Scientist: The target is glutaredoxin: MTHPTHPTKPTQPTQPTQPERVTLYSKPGCHLCDDARAVVASVCADLDVGWSEVDIQGDEALYPRFWEQIPVTFVDGRQHDFWRVDADRLRAALTAG

The starting binder is a 90-residue minibinder: GPKAKVIAIADLFLKKAKTLLKQYPERIHEDREDLLERVEFIVHDKAAEVGVPKKEAEEIVEEHKEKAEEVVEEAKAEAVASGAPPSPGG

Where do they meet?

Colleague: The binder's first helix lies against the target's Trp67, Glu68, Gln69, Phe82 and Trp83. Its second helix shares both tryptophans, reaches the target's Lys27 to Leu32 stretch, and forms salt bridges with target Lys27, Asp81 and Arg84. All structures and outcomes here are predictions, not measurements.

Scientist: With that as the working design, what does Lys16Tyr do in the binder's first helix?

Colleague: The mutant is inferior by the score. Lysine rests against target Trp67 and Glu68, where its long chain and positive charge may suit both. The mutant cannot be placed reliably, so its contacts offer no explanation.

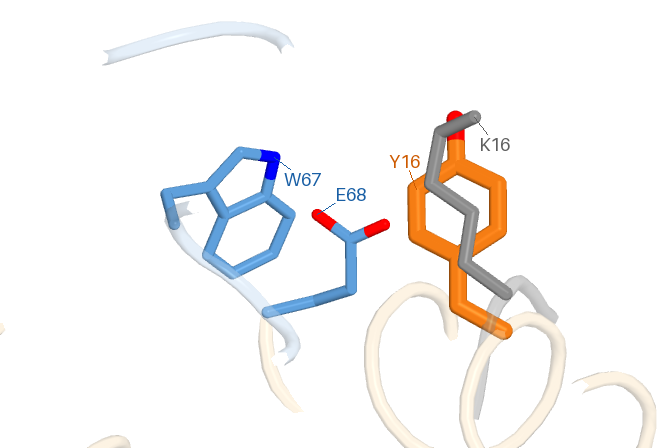
Lys16Tyr beside target Trp67 and Glu68, with the old side chain gray, the new one orange and target residues blue. Each close-up shows one of several predicted models, with close polar atoms joined by dashes; the description keeps to bonds found in a majority of the models.

Scientist: And Ala17Met, next door?

Colleague: It is computed to be unfavorable. Alanine sits against target Trp83, perhaps leaving little room for methionine, though this mutant's binding arrangement is also uncertain.

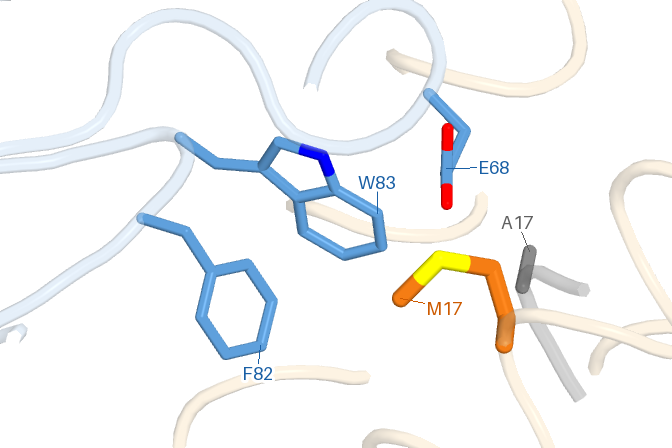
Ala17Met with target Glu68, Phe82 and Trp83.

Scientist: What about Glu37Gln in the second helix?

Colleague: The score is essentially unchanged. Both side chains lean on target Leu32, a contact that apparently needs no charge. Glu37 stays.

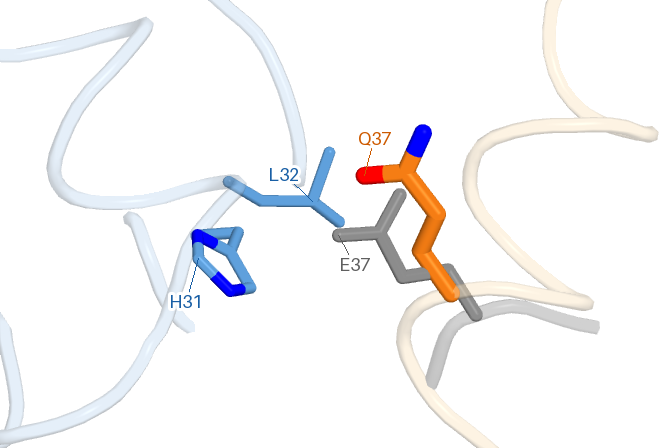
Glu37Gln near target His31 and Leu32.

Scientist: And Glu37Leu?

Colleague: Also neutral, and not kept. Leucine maintains the contact with target Leu32, and binder Glu30 gains a salt bridge to target Arg89, with no net benefit.

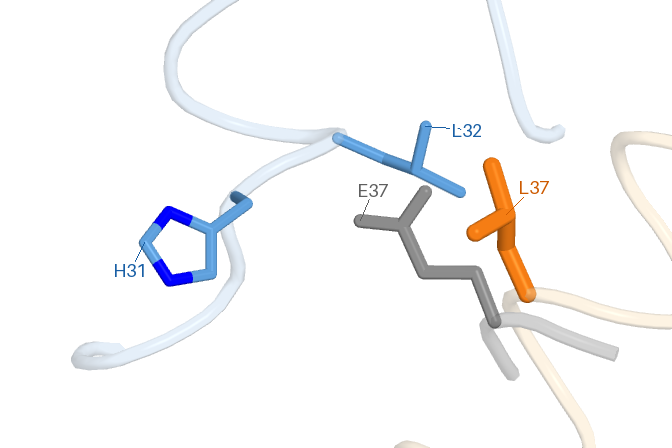
Glu37Leu near target His31 and Leu32.

Scientist: How does Asp34Ala fare, a turn earlier?

Colleague: It is predicted to stabilize the complex and enters the working design. Alanine gives up aspartate's salt bridge to target Arg84 but still touches that residue and Trp83, while binder Asp31 gains contact with Trp83. A small nonpolar group may suit the tryptophan better than a carboxylate, which is costly to strip of water.

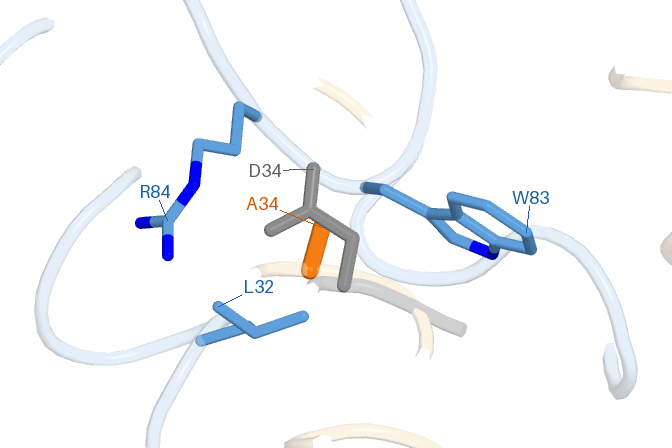
Asp34Ala among target Leu32, Trp83 and Arg84.

Scientist: Farther along that helix, what about Phe41Asp?

Colleague: This mutant is superior by the score and becomes the working design. Phenylalanine lies across target Lys27, Gly29 and Cys30. Aspartate instead meets Cys30 and His31, hydrogen bonding to the histidine's backbone and side chain. The gain could come from those bonds or from removing the ring.

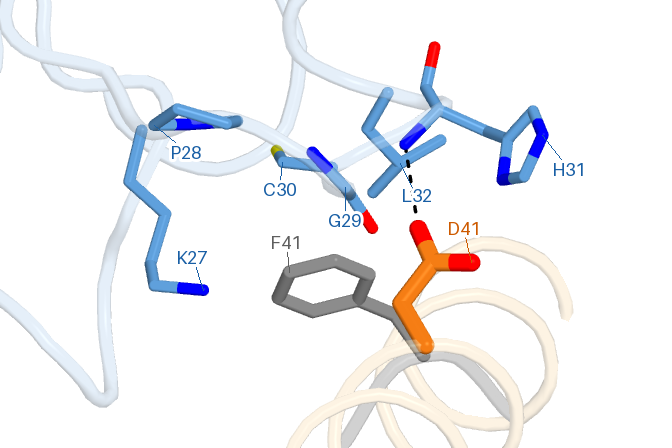
Phe41Asp beside the target segment from Lys27 to Leu32.

Scientist: Suppose Arg27Gln and Asp41Tyr come together in the second helix?

Colleague: The pair is predicted to destabilize the complex greatly. Binder Arg27 forms a salt bridge with target Asp81, touches Phe82 and bonds to its backbone; glutamine only grazes Asp81. Tyrosine trades the bonds to target His31 for one to Lys27. This mutant alone cannot apportion the damage.

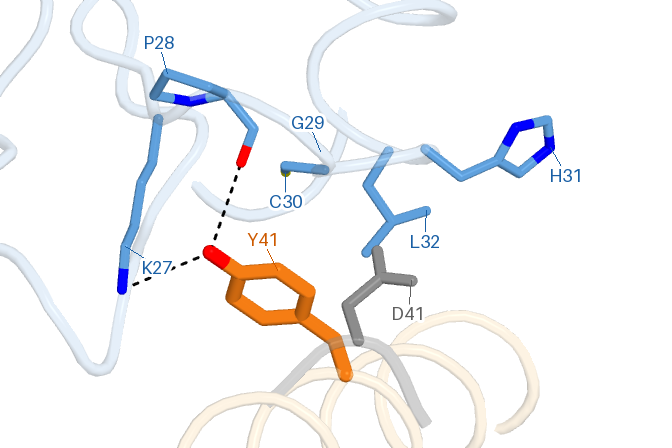
Asp41Tyr beside target Lys27 through Leu32.

Scientist: What does Glu30Phe do, early in that helix?

Colleague: It is computed to be unfavorable. In the working design, glutamate lies against target Arg84 and pairs with its charge. Phenylalanine hardly reaches it, so the salt bridge seems to go uncompensated.

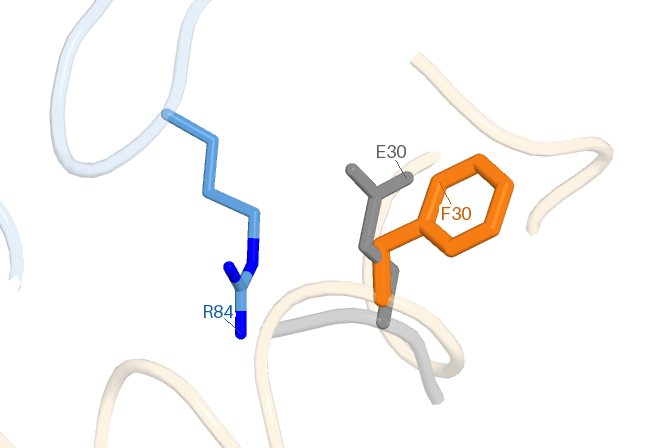
Glu30Phe with target Arg84.

Scientist: And Asp41His?

Colleague: Far inferior by the score. The hydrogen bonds to target His31 vanish, leaving only a brush with Gly29. The ring may fit poorly where aspartate sits.

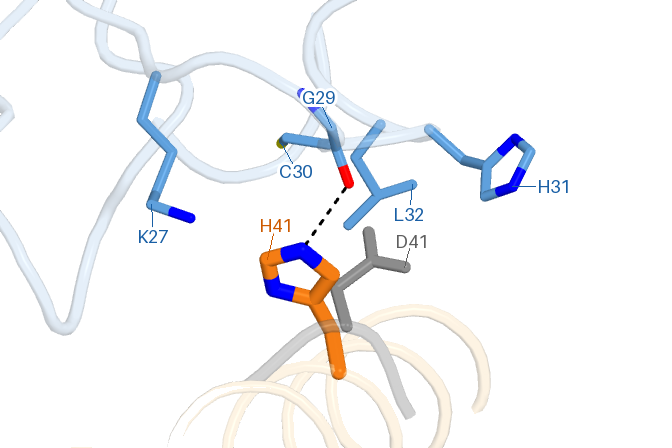
Asp41His with target Lys27, Gly29, Cys30, His31 and Leu32.

Scientist: What about Asp41Tyr by itself?

Colleague: It is computed to be strongly unfavorable. Tyrosine bonds to target Lys27 and covers Gly29 and Cys30, but loses His31. This edit suffices for a large loss, so the earlier pairing says little about Arg27Gln.

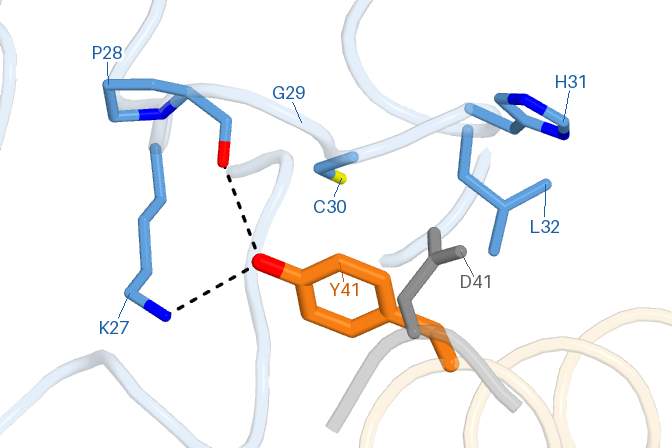
Asp41Tyr against the target stretch from Lys27 to Leu32.

Scientist: How about Arg38Pro, within the second helix?

Colleague: It is predicted to destabilize the complex severely. Arginine contacts target Leu32, Ile70 and Trp83 and hydrogen bonds to the backbones of Trp67 and Ile70. Proline retains only Leu32, and binder Asp31 and Ala34 lose their packing too. Lacking a backbone NH, proline may also distort the helix.

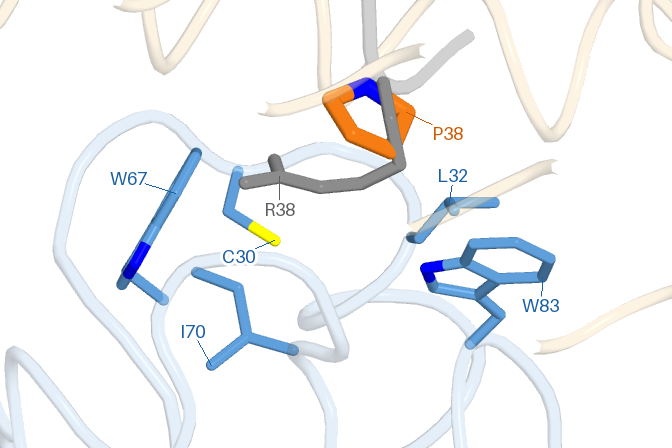
Arg38Pro among target Cys30, Leu32, Trp67, Ile70 and Trp83.

Scientist: What happens with Tyr24Ala in the connecting loop plus Asp31Leu in the second helix?

Colleague: Together they are computed to be favorable, and both join the working design. Alanine, like tyrosine, touches target Phe82. Where aspartate meets only target Trp83, leucine spans Phe82, Trp83 and Arg84. Binder Arg27 shifts its packing from target Phe82 to Asp81 and gains a bond to the Arg84 backbone, while binder Ala34 reaches target Leu32. Broader nonpolar coverage is a plausible cause, but neither edit is isolated.

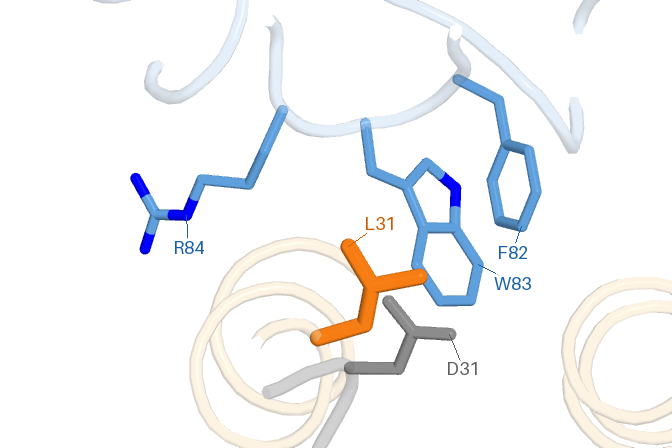
Asp31Leu with target Phe82, Trp83 and Arg84.

Scientist: And Arg38His?

Colleague: That mutant is far inferior by the score. Histidine preserves contact with target Leu32, Ile70 and Trp83, and the Ile70 backbone bond, but loses the bond to the Trp67 backbone. Proline loses that too, suggesting that arginine's reach and hydrogen bond donors matter.

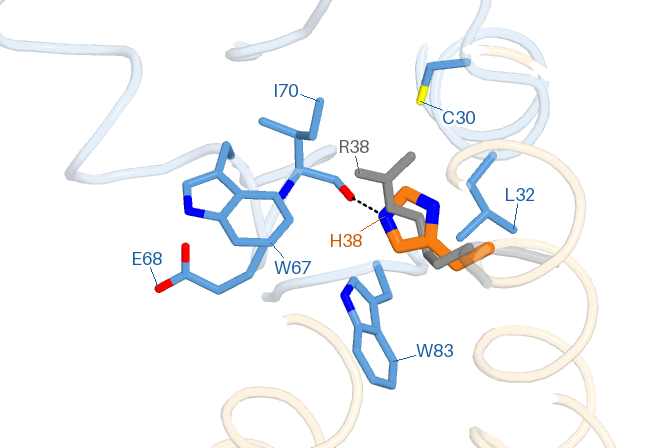
Arg38His among target Cys30, Leu32, Trp67, Glu68, Ile70 and Trp83.

Scientist: What does Leu35Arg do, a turn away?

Colleague: It is predicted to destabilize the complex sharply. Either residue touches target Trp83, but binder Arg27 loses its packing against target Asp81 and its bonds to the Phe82 and Arg84 backbones. A long, charged chain in this nonpolar spot probably unsettles its surroundings.

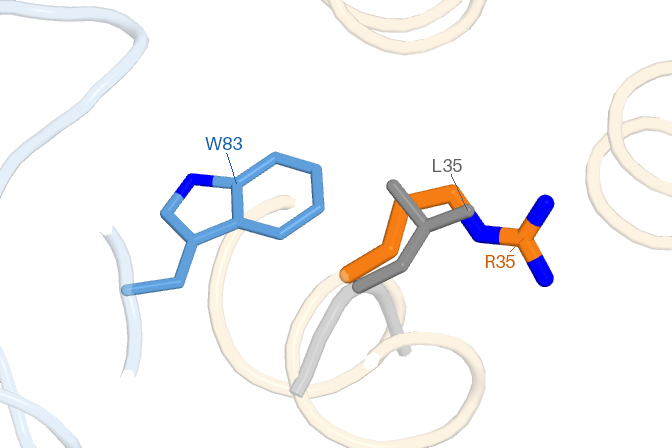
Leu35Arg against target Trp83.

Scientist: And Arg27Lys combined with Asp41Tyr?

Colleague: The combination is inferior by the score. Lysine keeps the salt bridge to target Asp81 and touches the like-charged Arg89, but lacks arginine's bonds to the Phe82 and Arg84 backbones. Tyrosine leaves target His31 for Lys27, Gly29, Cys30 and a bond to the Pro28 backbone. Since tyrosine alone is costly in an earlier working design, lysine's effect is unresolved.

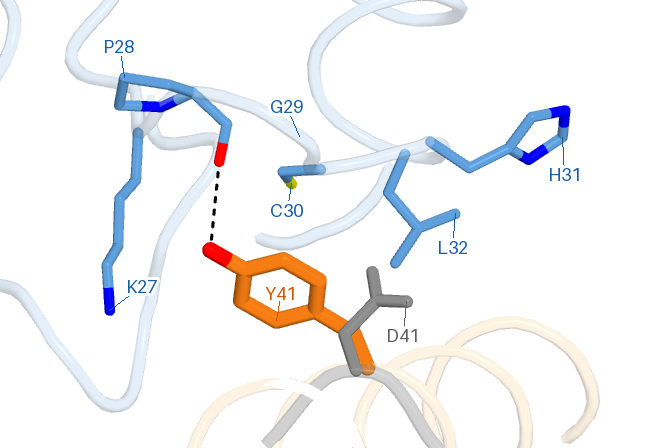
Asp41Tyr alongside target residues Lys27 to Leu32.

Scientist: What about Asp41Gly?

Colleague: It scores about level, and Asp41 stays. Glycine gives up the bonds to target His31 and makes no lasting contact. That suggests the benefit of Phe41Asp owes more to removing bulk than to adding hydrogen bonds: phenylalanine, histidine and tyrosine all trail aspartate, while glycine does not.

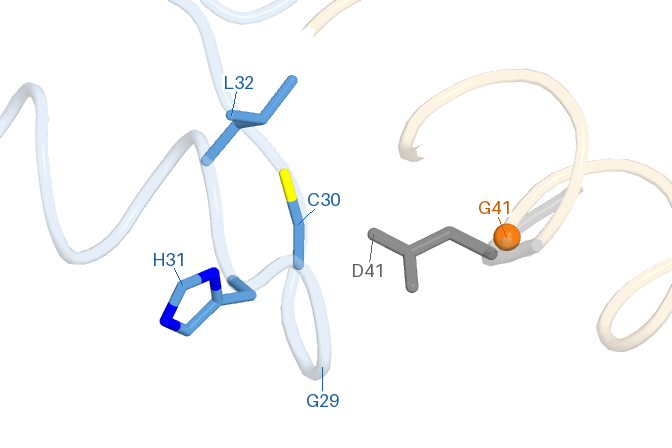
Asp41Gly near target Gly29, Cys30, His31 and Leu32.

Scientist: How do Leu20Met in the first helix and Ala24Trp in the loop fare together?

Colleague: They are computed to be unfavorable. Methionine keeps leucine's contacts with target Glu68, Gln69, Phe82 and Trp83, and tryptophan still meets Phe82. However, binder Lys16 loses target Trp67, and binder Arg27 loses its packing against target Asp81 and its bond to the Phe82 backbone. Crowding may displace these neighbors, though either edit could be responsible.

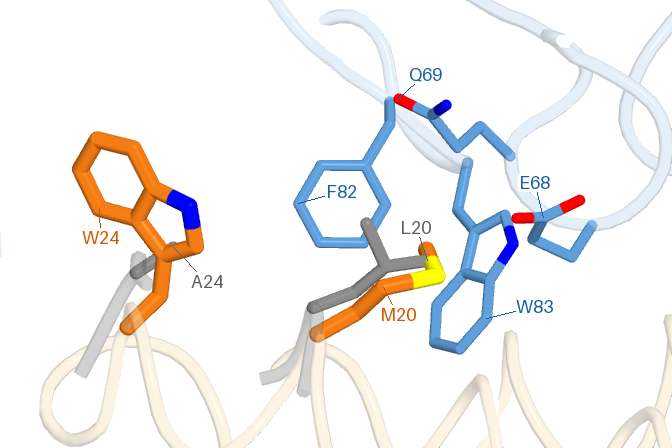
Leu20Met and Ala24Trp with target Glu68, Gln69, Phe82 and Trp83.

Scientist: And Leu12Val, in the first helix?

Colleague: There is no appreciable change, so Leu12 remains. Valine still reaches target Trp67, although binder Lys16 slips off that ring. A shorter nonpolar side chain seems adequate here.

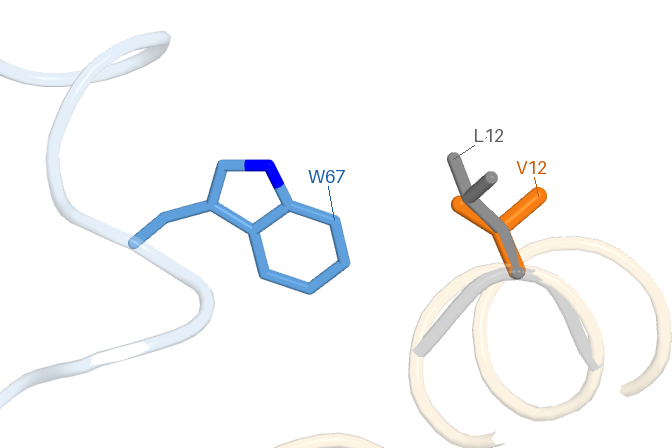
Leu12Val beside target Trp67.

Scientist: What does Leu31Arg do?

Colleague: It is computed to be roughly neutral and is not carried forward. Arginine keeps leucine's contacts with target Phe82 and Trp83, drops Arg84 and adds a salt bridge to Asp81. Meanwhile binder Ala24 loses target Phe82, and binder Arg27 loses its Asp81 packing and Phe82 backbone bond. The gains and losses may cancel.

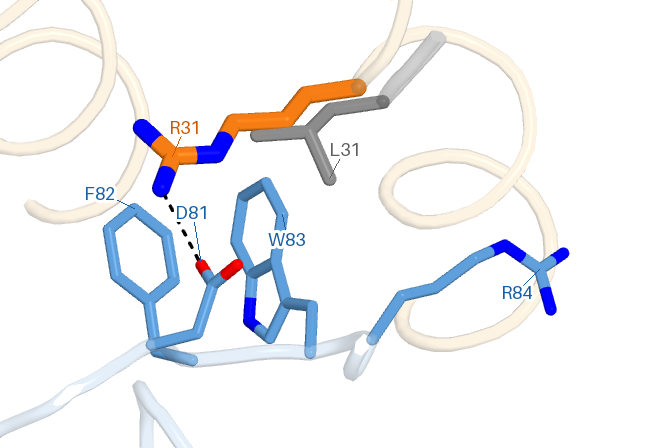
Leu31Arg with target Asp81, Phe82, Trp83 and Arg84.

Scientist: Which design is best overall?

Colleague: The one carrying Tyr24Ala, Asp31Leu, Asp34Ala and Phe41Asp. It is far superior to the start by the score, and its interface is predicted with confidence.

Its sequence is: GPKAKVIAIADLFLKKAKTLLKQAPERIHELREALLERVEDIVHDKAAEVGVPKKEAEEIVEEHKEKAEEVVEEAKAEAVASGAPPSPGG

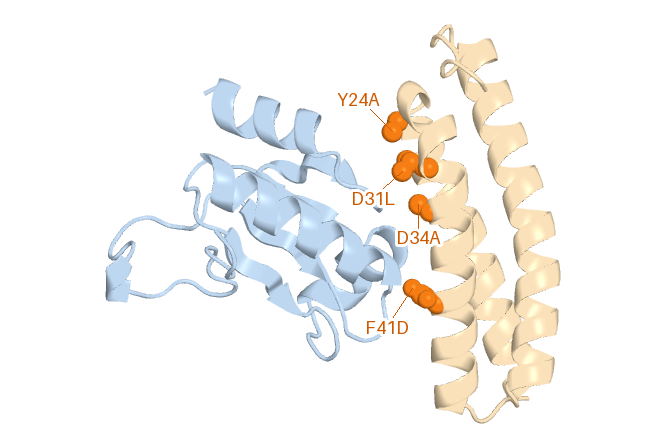
The whole final complex, with the target pale blue, the binder pale orange and side chains that differ from the start as orange spheres.

Scientist: So what does this target want from a binder?

Colleague: The predictions favor largely nonpolar cover for its aromatic residues. Binder Ile9, Leu12, Phe13, Ile42 and the chain of Lys16 surround target Trp67. Binder Ala17, Leu20, Leu21, Leu31, Ala34 and Leu35 gather around target Trp83, with Ala24 beside target Phe82. Several of these roles rest on modelled contacts alone. Alanine suits binder positions 17 and 34, while 12, 31 and 37 tolerate some variation.

Among polar contacts, the predictions most clearly favor binder Arg38, reaching the backbones of target Trp67 and Ile70. They also prefer glutamate to phenylalanine at binder position 30. Binder Arg27 and Asp45 pair with target Asp81 and Lys27 respectively, though neither is tested alone. Binder position 41 does best with something small, aspartate or glycine.

The binder edits to avoid are rings at 41, proline or histidine at 38, arginine at 35, tyrosine at 16, methionine at 17, and methionine at 20 combined with tryptophan at 24.